Q: How does a small helical protein hold a patch that is greasy in the middle and acidic around it? The target is a DUF4440 domain-containing protein from Enterobacterales, and the binder is a 71-residue minibinder.
Target sequence: MLIDTLIDLEQSLHFDKRNNREWLESILHPDFKEIARSGRMVTRAETIESLANEMSPQPLLSFDYRLALVEEKCALLNYQTSQVDGSQAALRASMWVLTDAGHWQLFFHQGTPTAEVD
Starting binder sequence: SESIREELRRIVEEYEDDPEALEEAILAFGAEVDSEEFKEAAAEIARKYAKDPKKKRTLIRIFRRVFRKLQ

Predicted complex (target, then binder):
């Protein structure tokens, strides 16, 4: 299912492959940008450098995924993240676009700090 | 350590269909082991849990409650 595909891609950025520069360059859209939990606008190059140079990455739990297929090649993925103890909770939105080559790429991401929600 | 992760994984597999028993078993185990190793094991198990989204969400809620109780 498409939601499972996008969840796997999203999780590759949070856990398994986020230190792999070649991988990041393959799944981040050329015009990618994001708004970090701090409220800063972050460019594609800054995101790649930050993740590729991360010395001790702390994996986040991600859960409560919801997919909206805005149109055939544009998907909005909403979800939550936190640490296992509930700290650093954030609501997240990711916009994924399907390229002509048939690859999904992350076009936009935003994380917004939130109170722990059950 | 691998022994802590293995035991926590076993507890989750044994009790995943009984949330009350699961929480009690996780809490009892967490109280007996090193807190940093327990936290790392819990994070890994919760992150890799893929059987059922609702069971994953329940497990995450259980870990949150356990860590709150162990503070």
């Amino acid at each position: 299912m498409l939601i499972d595909t996008l969840i796997d891609l999203e999780q590759s950025l949070h856990f398994d492959k986020r230190n792999n520069r070649e991988w990041l360059e393959s799944i981040l859209h050329p015009d990618f940008k994001e708004i970090a939990r701090s409220g800063r606008m972050v460019t594609r190059a800054e995101t790649i450098e930050s993740l590729a140079n991360e010395m001790s990455p702390q994996p986040l739990l991600s859960f409560d995924y919801r997919l909206a297929l805005v149109e055939e090649k544009c998907a909005l993925l909403n979800y939550q993240t936190s640490q296992v103890d509930g700290s650093q909770a954030a609501l997240r939105a990711s916009m994924w676009v399907l390229t002509d080559a048939g690859h999904w790429q992350l076009f936009f991401h935003q994380g917004t700090p939130t109170a722990e929600v059950d | 350590s691998e022994s802590i992760r293995e035991e926590l994984r076993r507890i989750v597999e044994e009790y995943e269909d009984d949330p009350e028993a699961l929480e009690e078993a996780i809490l009892a185990f967490g109280a007996e082991v090193d807190s940093e190793e327990f936290k790392e094991a819990a994070a890994e198990i919760a992150r890799k849990y893929a059987k059922d989204p609702k069971k994953k969400r329940t497990l995450i809620r259980i870990f949150r409650r356990v860590f709150r109780k162990l503070q």

A: The target shows Phe15, Leu61, Phe63 and Val84, which favor nonpolar partners, near Asp4, Asp16, Asp64, Asp85, Glu116 and Asp118, which favor positive charge. The binder answers with helices 3 and 4, and must place both kinds of side chain correctly. The structures and the verdicts on binding are all computed; no experiment stands behind them. Each step is compared with the reference, the best design so far.

Q: The first step is R61M/R64E/F67I, all on helix 4. Arg61 packs against the target's Asp118, Arg64 forms a salt bridge with Glu116 and hydrogen bonds to Ser82 and the Val117 backbone, and Phe67 lies on Val84 and Asp85. What is the predicted consequence for target engagement?

A: Much weaker engagement, so the reference stays. The model finds no dependable placement for the new side chains. One likely factor is charge: Glu64 would sit near the target's Glu116, like against like. The other mutations may contribute too.

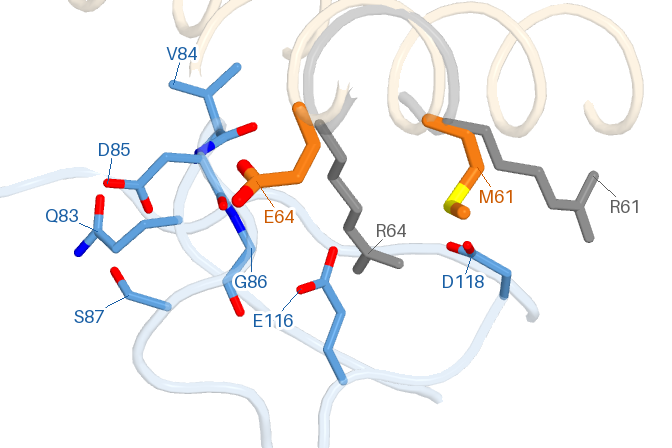
R64E and R61M, with old side chains gray, new ones orange and target residues blue, including Val84, Glu116 and Asp118; the variant is laid onto the earlier pose. Here and below, any dashes link polar atoms that lie close in one sampled model; the text counts only contacts that most of the models share.

Q: Next is A42D/R47K/F63Y. Ala42, on helix 3, only grazes the target's Val84. Arg47, also on helix 3, packs on Phe15 and pairs with Asp16. Phe63, on helix 4, packs on Val84. Keep the variant or drop it?

A: Drop it; predicted binding suffers badly. No reliable contacts can be read for the new residues. Asp42 would bring negative charge to a nonpolar spot near Asp85, a plausible problem, but the step can't separate the three mutations.

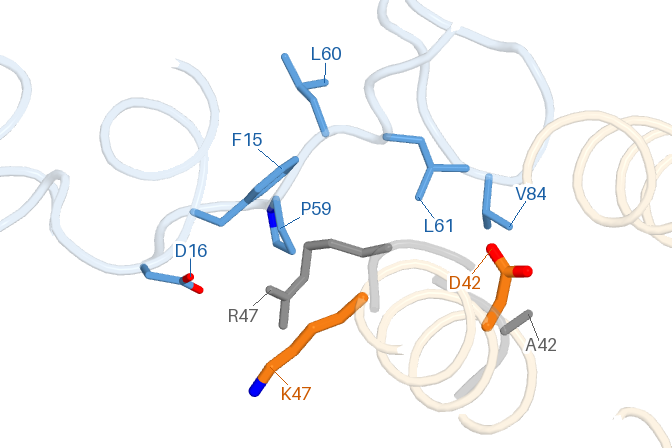
R47K and A42D, laid onto the earlier pose, near the target's Phe15, Asp16 and Val84.

Q: Then A46H/A50S/I60V. Ala46, on helix 3, packs on the target's Leu61; Ala50, in a loop, has no lasting contact; Ile60, on helix 4, covers Leu61 and Phe63. Is this predicted to strengthen or weaken binding?

A: To strengthen it, so His46, Ser50 and Val60 enter the reference. His46 still packs on Leu61, and Val60 still covers Leu61 and Phe63. Elsewhere, Arg47 reaches Gln11, Lys51 reaches Asp4, and Phe63 moves from Val84 to Leu61, while Lys39 loses its salt bridge with Asp85. The larger, aromatic His46 may cover Leu61 better, though the gain belongs to the set.

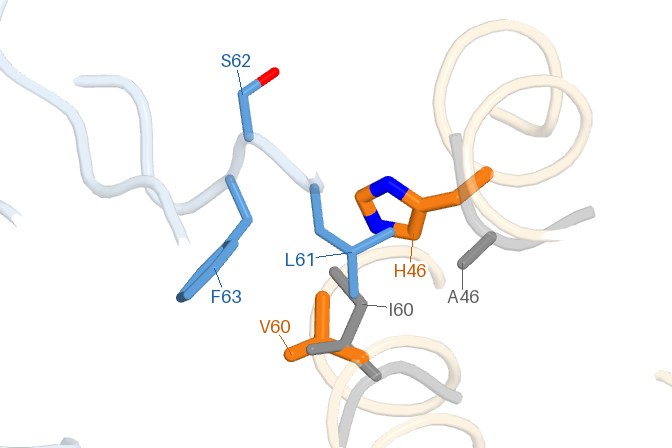
I60V and A46H beside the target's Leu61, Ser62 and Phe63.

Q: Claim: K39M/R64P is predicted to be a better binder than the reference. Lys39, on helix 3, packs on the target's Val84. Arg64 packs on Asp85 and Gly86, bonds backbone to backbone with Val84, and its side chain hydrogen bonds to the Val117 backbone. Agree?

A: Disagree; it is predicted to bind far worse. Neither new residue has a trustworthy position. Proline tends to disrupt a helix, and Pro64 falls within one, so that is the likelier culprit, though K39M isn't cleared.

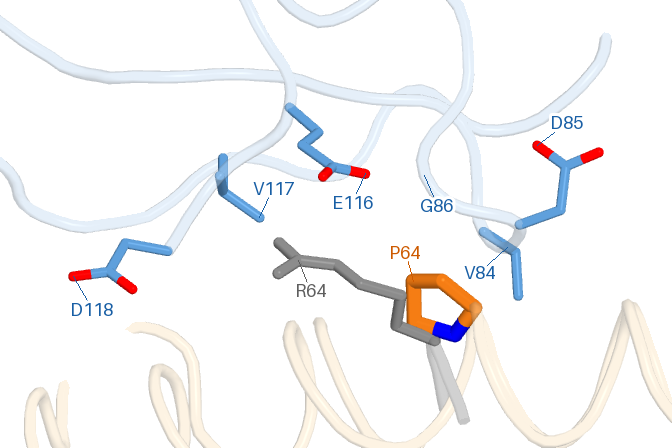
R64P near the target's Val84, Asp85, Glu116 and Val117.

Q: Is A43I/V60E predicted to bind the target less well? Ala43, on helix 3, packs on the target's Pro59, and Val60 on Leu61 and Phe63.

A: Yes, its predicted binding is weaker, and the reference stands. Ile43 spreads over Phe15, Pro59, Leu60, Leu61 and Val84, but Glu60 keeps only Phe63. Arg64 also loses its hydrogen bonds to Val84 and Val117. An acid facing greasy residues is a likely cost that Ile43's wider contact doesn't repay.

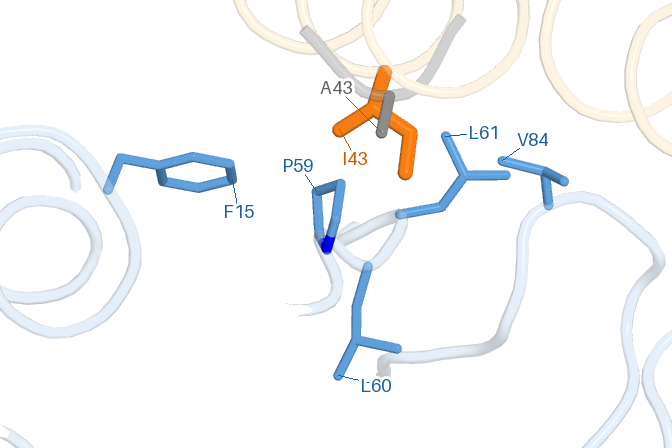
A43I among the target's Phe15, Pro59, Leu61 and Val84.

Q: Predict the consequence of R61L/F67L/Q71R. Arg61 grazes the target's Asp118, Phe67 packs on Val84 and Asp85, and Gln71, in the C-terminal loop, hydrogen bonds to Asp85.

A: Probably much weaker engagement. Yet Leu67 keeps both of its neighbors, and Arg71 forms a salt bridge with Asp85. Leu61 has no lasting contact, while Val60 and Phe63 both lose the target's Leu61. These contacts don't fully explain so large a drop.

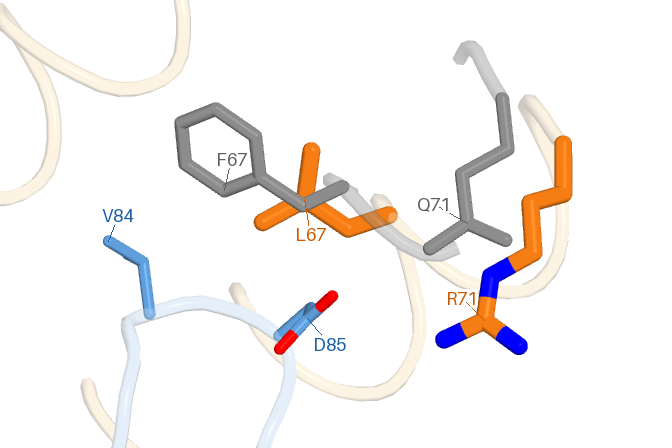
F67L and Q71R beside the target's Val84 and Asp85.

Q: Keep or drop R57N/V60S/R68Y, all on helix 4? Arg57 pairs with the target's Asp64, Val60 covers Leu61 and Phe63, and Arg68 pairs with Glu116 and hydrogen bonds to the Asp85 backbone.

A: Drop it; predicted binding falls sharply. Asn57 only brushes Phe63 and Asp64, Ser60 keeps Phe63 but not Leu61, and Tyr68 holds nothing steadily. The probable reason is the loss of positive charge beside acids, along with nonpolar cover; the shares can't be divided.

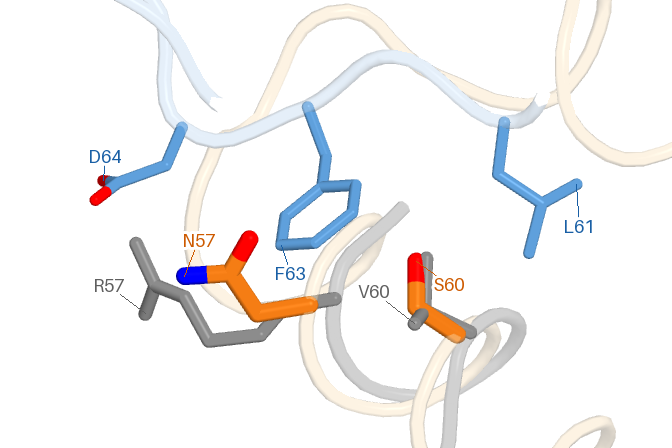
V60S and R57N near the target's Leu61, Phe63 and Asp64.

Q: Is R47Q/R57A predicted to strengthen or weaken binding? Arg47 packs on the target's Gln11 and Phe15, and Arg57 pairs with Asp64.

A: To weaken it greatly. Gln47 touches the same residues as before, whereas Ala57 has no steady contact. Losing the charge pair with Asp64 is the more visible damage, though R47Q also removes a positive charge.

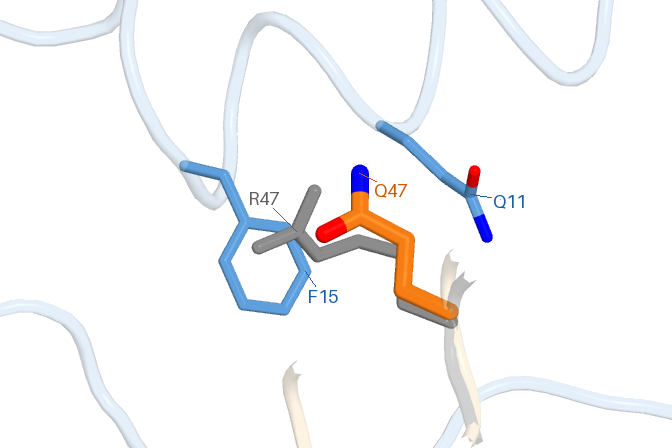
R47Q beside the target's Gln11 and Phe15.

Q: Claim: R57K/Q71A is predicted to beat the reference. Arg57 pairs with the target's Asp64; Gln71 hydrogen bonds to Asp85. Agree or disagree?

A: Disagree; it is predicted to be far worse. Lys57 preserves the salt bridge with Asp64, but Ala71 can't replace the side-chain hydrogen bond to Asp85. Val60 also loses Leu61, and Lys51 loses Asp4. The missing polar group at 71 may matter, but the contacts don't settle how much.

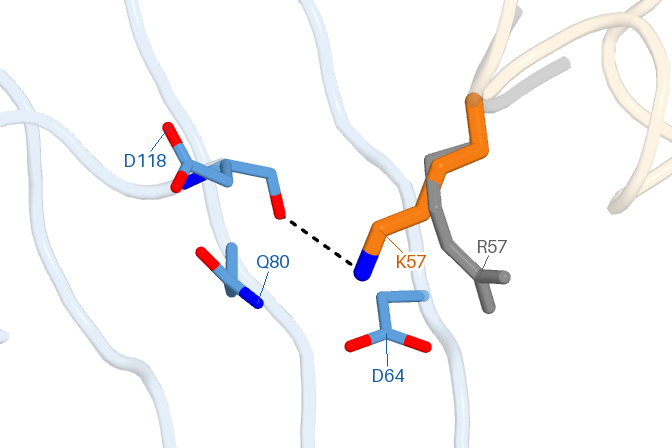
R57K near the target's Asp64, Gln80 and Asp118.

Q: Is E40K/R64K predicted to bind less well? Glu40, on helix 3, grazes the target's Ser56 and Pro59. Arg64 packs on Asp85 and Gly86, with hydrogen bonds to Val84 and the Val117 backbone.

A: No, it is predicted to bind better, and Lys40 and Lys64 join the reference. Lys64 keeps Arg64's contacts and adds a salt bridge with Glu116. Lys40 now skims Asp16 and Pro59. Lys39 gains a hydrogen bond to Gln58, though Lys51 no longer packs on Asp4. Swapping an acid for a base at 40 probably suits this acidic surface, but the mutations weren't separated.

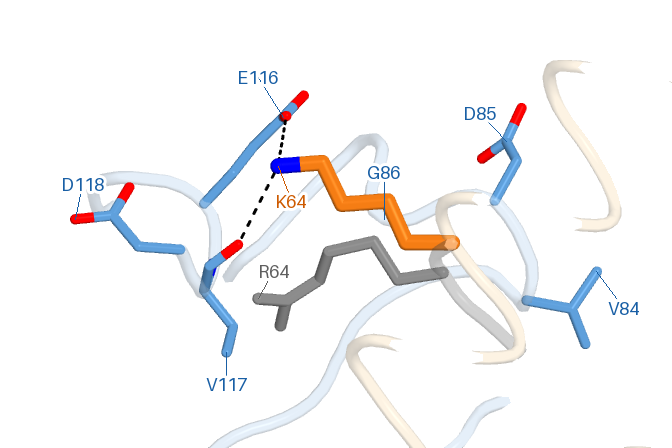
R64K among the target's Val84, Asp85, Glu116 and Val117.

Q: What would A43R/R68Y/Q71D do to engagement? Ala43 packs on the target's Phe15 and Pro59, Arg68 pairs with Glu116 and bonds to the Asp85 backbone, and Gln71 hydrogen bonds to Asp85.

A: Probably weaken it severely. The model can't place the replacements with confidence. Asp71 would set an acid near the target's Asp85 while Tyr68 gives up a positive charge, so poorer charge matching is a fair inference.

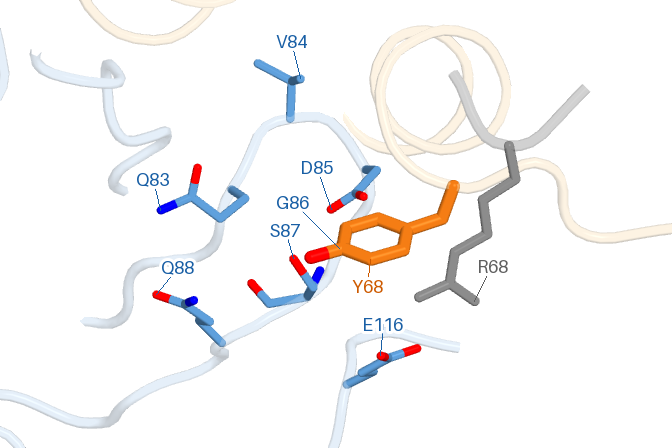
R68Y, laid onto the earlier pose, near the target's Val84, Asp85 and Glu116.

Q: Keep or drop E36N/K39R/E44Q, all on helix 3? Glu36 grazes the target's Gln58; Lys39 hydrogen bonds to Gln58 and packs on Pro59 and Val84; Glu44 skims Phe15.

A: Either way; predicted binding hardly shifts, and the reference is retained. Asn36 still grazes Gln58, Arg39 bonds to Gln83 and stays on Val84, and Gln44 packs on Phe15. Position 39 keeps its positive charge, which may be why the exchange costs little.

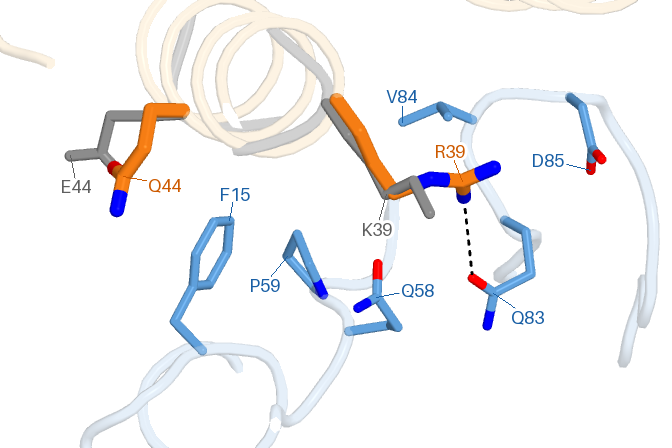
K39R and E44Q near the target's Phe15, Gln58, Gln83 and Val84.

Q: Is K40R/A43G/R68I predicted to strengthen or weaken binding? Lys40 grazes the target's Asp16 and Pro59, Ala43 packs on Phe15 and Pro59, and Arg68 pairs with Glu116 and bonds to the Asp85 backbone.

A: To weaken it by a wide margin. Arg40 gains a hydrogen bond to the Pro57 backbone, but Gly43 only skims its neighbors and Ile68 has no steady contact. Ile68 can't supply the charge that paired with Glu116, a likely part of the loss.

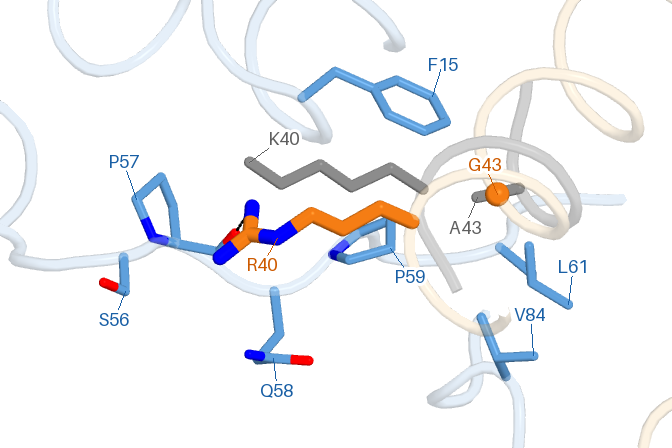
A43G and K40R near the target's Phe15, Pro57, Pro59 and Val84.

Q: Claim: R57N/R68A is predicted to be the better binder. Arg57 packs on the target's Phe63, pairs with Asp64 and hydrogen bonds to Gln80; Arg68 pairs with Glu116 and bonds to the Asp85 backbone.

A: Disagree; it is predicted to be much worse. Asn57 keeps a hydrogen bond to Asp64, but Ala68 holds nothing. Lys51 swaps its salt bridge with Asp4 for one with Asp8. The likely cost is the removal of two positive charges facing acids.

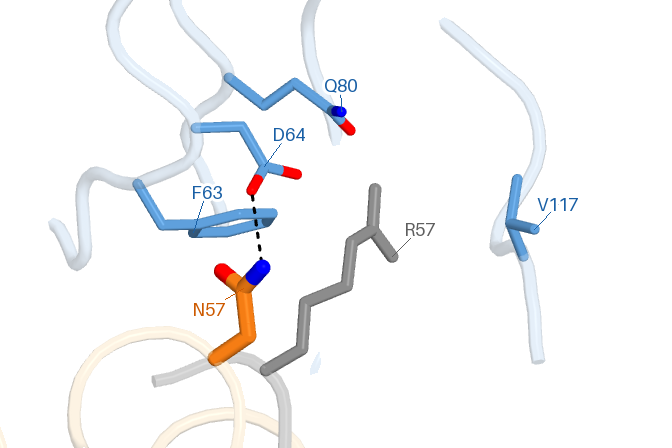
R57N near the target's Phe63, Asp64 and Gln80.

Q: Is K40L/R61Q/K64R predicted to bind less well? Lys40 grazes the target's Asp16 and Pro59, Arg61 packs on Val117 and Asp118, and Lys64 pairs with Glu116 and bonds to Val84 and the Val117 backbone.

A: Yes, predicted binding is weaker. Leu40 packs on Pro59, Gln61 barely meets Asp118, and Arg64 lacks the salt bridge with Glu116 while keeping both hydrogen bonds. Less positive charge at 40 and 61 may hurt beside these acids.

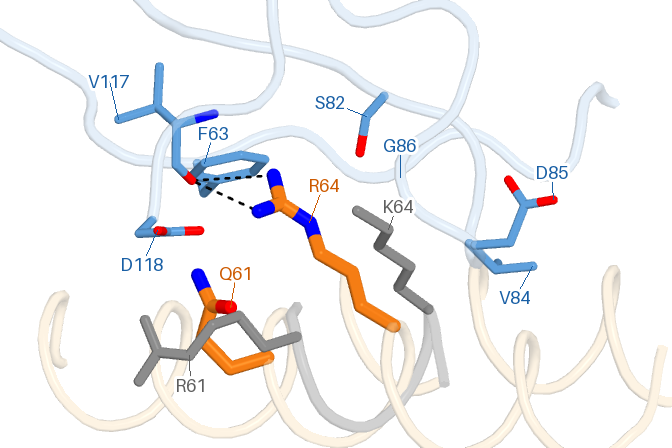
K64R and R61Q near the target's Val84, Asp85, Gly86 and Asp118.

Q: Predict the consequence of E6R/E36D/K39R. Glu6, on helix 1, has no steady contact; Glu36 grazes the target's Gln58; Lys39 bonds to Gln58 and packs on Pro59 and Val84.

A: Probably much weaker engagement. Arg6 stays clear of the target, Asp36 still grazes Gln58, and Arg39 pairs with Asp85. Arg57 loses Phe63 and Gln80, and Gln71 loses Asp85. Why is unclear: K39R was also in the neutral step, and the direct contacts offer no simple cause.

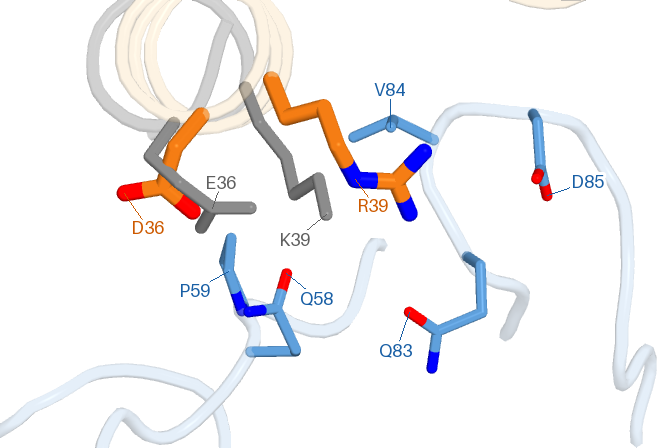
K39R and E36D near the target's Gln58, Pro59, Val84 and Asp85.

Q: Keep or drop F63R/K64Q? Phe63 skims the target's Leu61 and Val84; Lys64 pairs with Glu116 and bonds to Val84 and the Val117 backbone.

A: Drop it; predicted binding suffers heavily. Neither replacement settles into a believable position. Arg63 puts charge where the neighbors are greasy, and Gln64 lacks the charge that met Glu116; either could contribute.

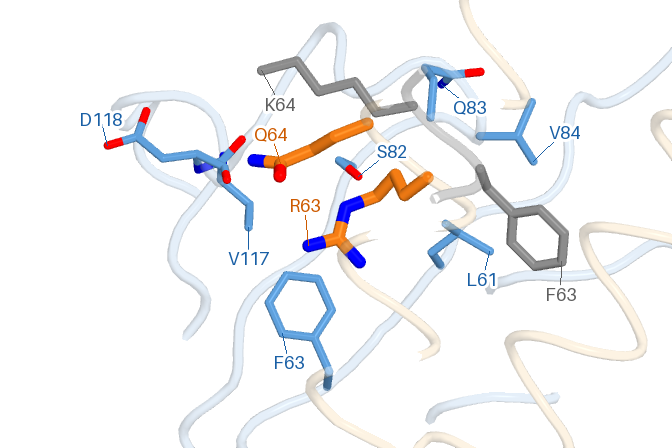
K64Q and F63R, laid onto the earlier pose, near the target's Leu61, Val84 and Val117.

Q: And E44Y/K64I: predicted to strengthen or weaken binding? Glu44 skims the target's Phe15, and Lys64 has the contacts just described.

A: To weaken it, so the reference stays. Tyr44 has no steady contact. Ile64 packs on Asp85, Gly86 and Val117 but loses the salt bridge and the hydrogen bonds. Arg68 picks up Asp118, evidently without making up the difference. A nonpolar side chain can't answer Glu116's charge, the likeliest reason.

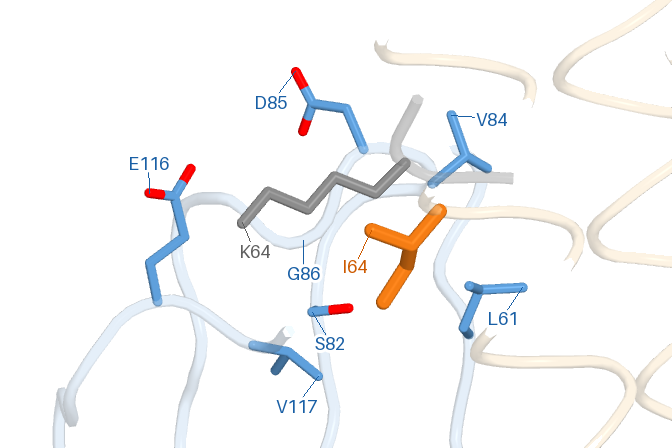
K64I among the target's Val84, Asp85, Glu116 and Val117.

Q: Which design finishes best?

A: The one carrying E40K/A46H/A50S/I60V/R64K, predicted to bind far better than the start.
Final binder sequence: SESIREELRRIVEEYEDDPEALEEAILAFGAEVDSEEFKKAAAEIHRKYSKDPKKKRTLVRIFKRVFRKLQ

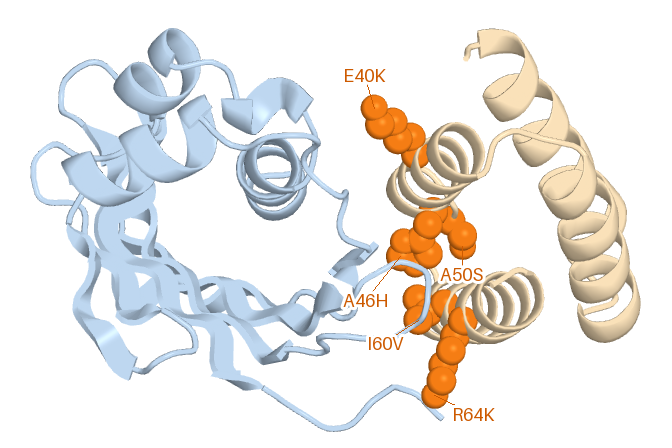
The whole final complex, target pale blue and binder pale orange, with side chains that differ from the start as orange spheres.

Q: So what does this target want from a binder?

A: The predictions favor a greasy center ringed by positive charge. At 60, a compact nonpolar residue such as Val suits the target's Leu61 and Phe63; the steps with Glu or Ser there were predicted to do worse. Phe63 and Phe67 look worth keeping, and His46 came in with a predicted gain.

Around them, Arg57 faces Asp64, Arg61 faces Asp118, and Arg68 faces Glu116 and Asp85. Every step that altered one of these lost ground in the predictions, even with Lys at 57, but always alongside other mutations. Lys is favored at 64, where it meets Glu116, Val84 and Val117; steps with Glu, Pro, Gln or Ile there all fell short, and the return to Arg came in a losing set. Arg47 and Gln71 also merit caution, as does Ala43, where Ile, Arg and Gly each appeared in losing company. Position 39 may accept Lys or Arg, though the evidence is mixed.

What to avoid, then, is acid near the target's acids, charge against its greasy center, and proline within helix 4. Added contact alone is no guarantee: Ile43 touched more of the target in a design predicted to bind worse.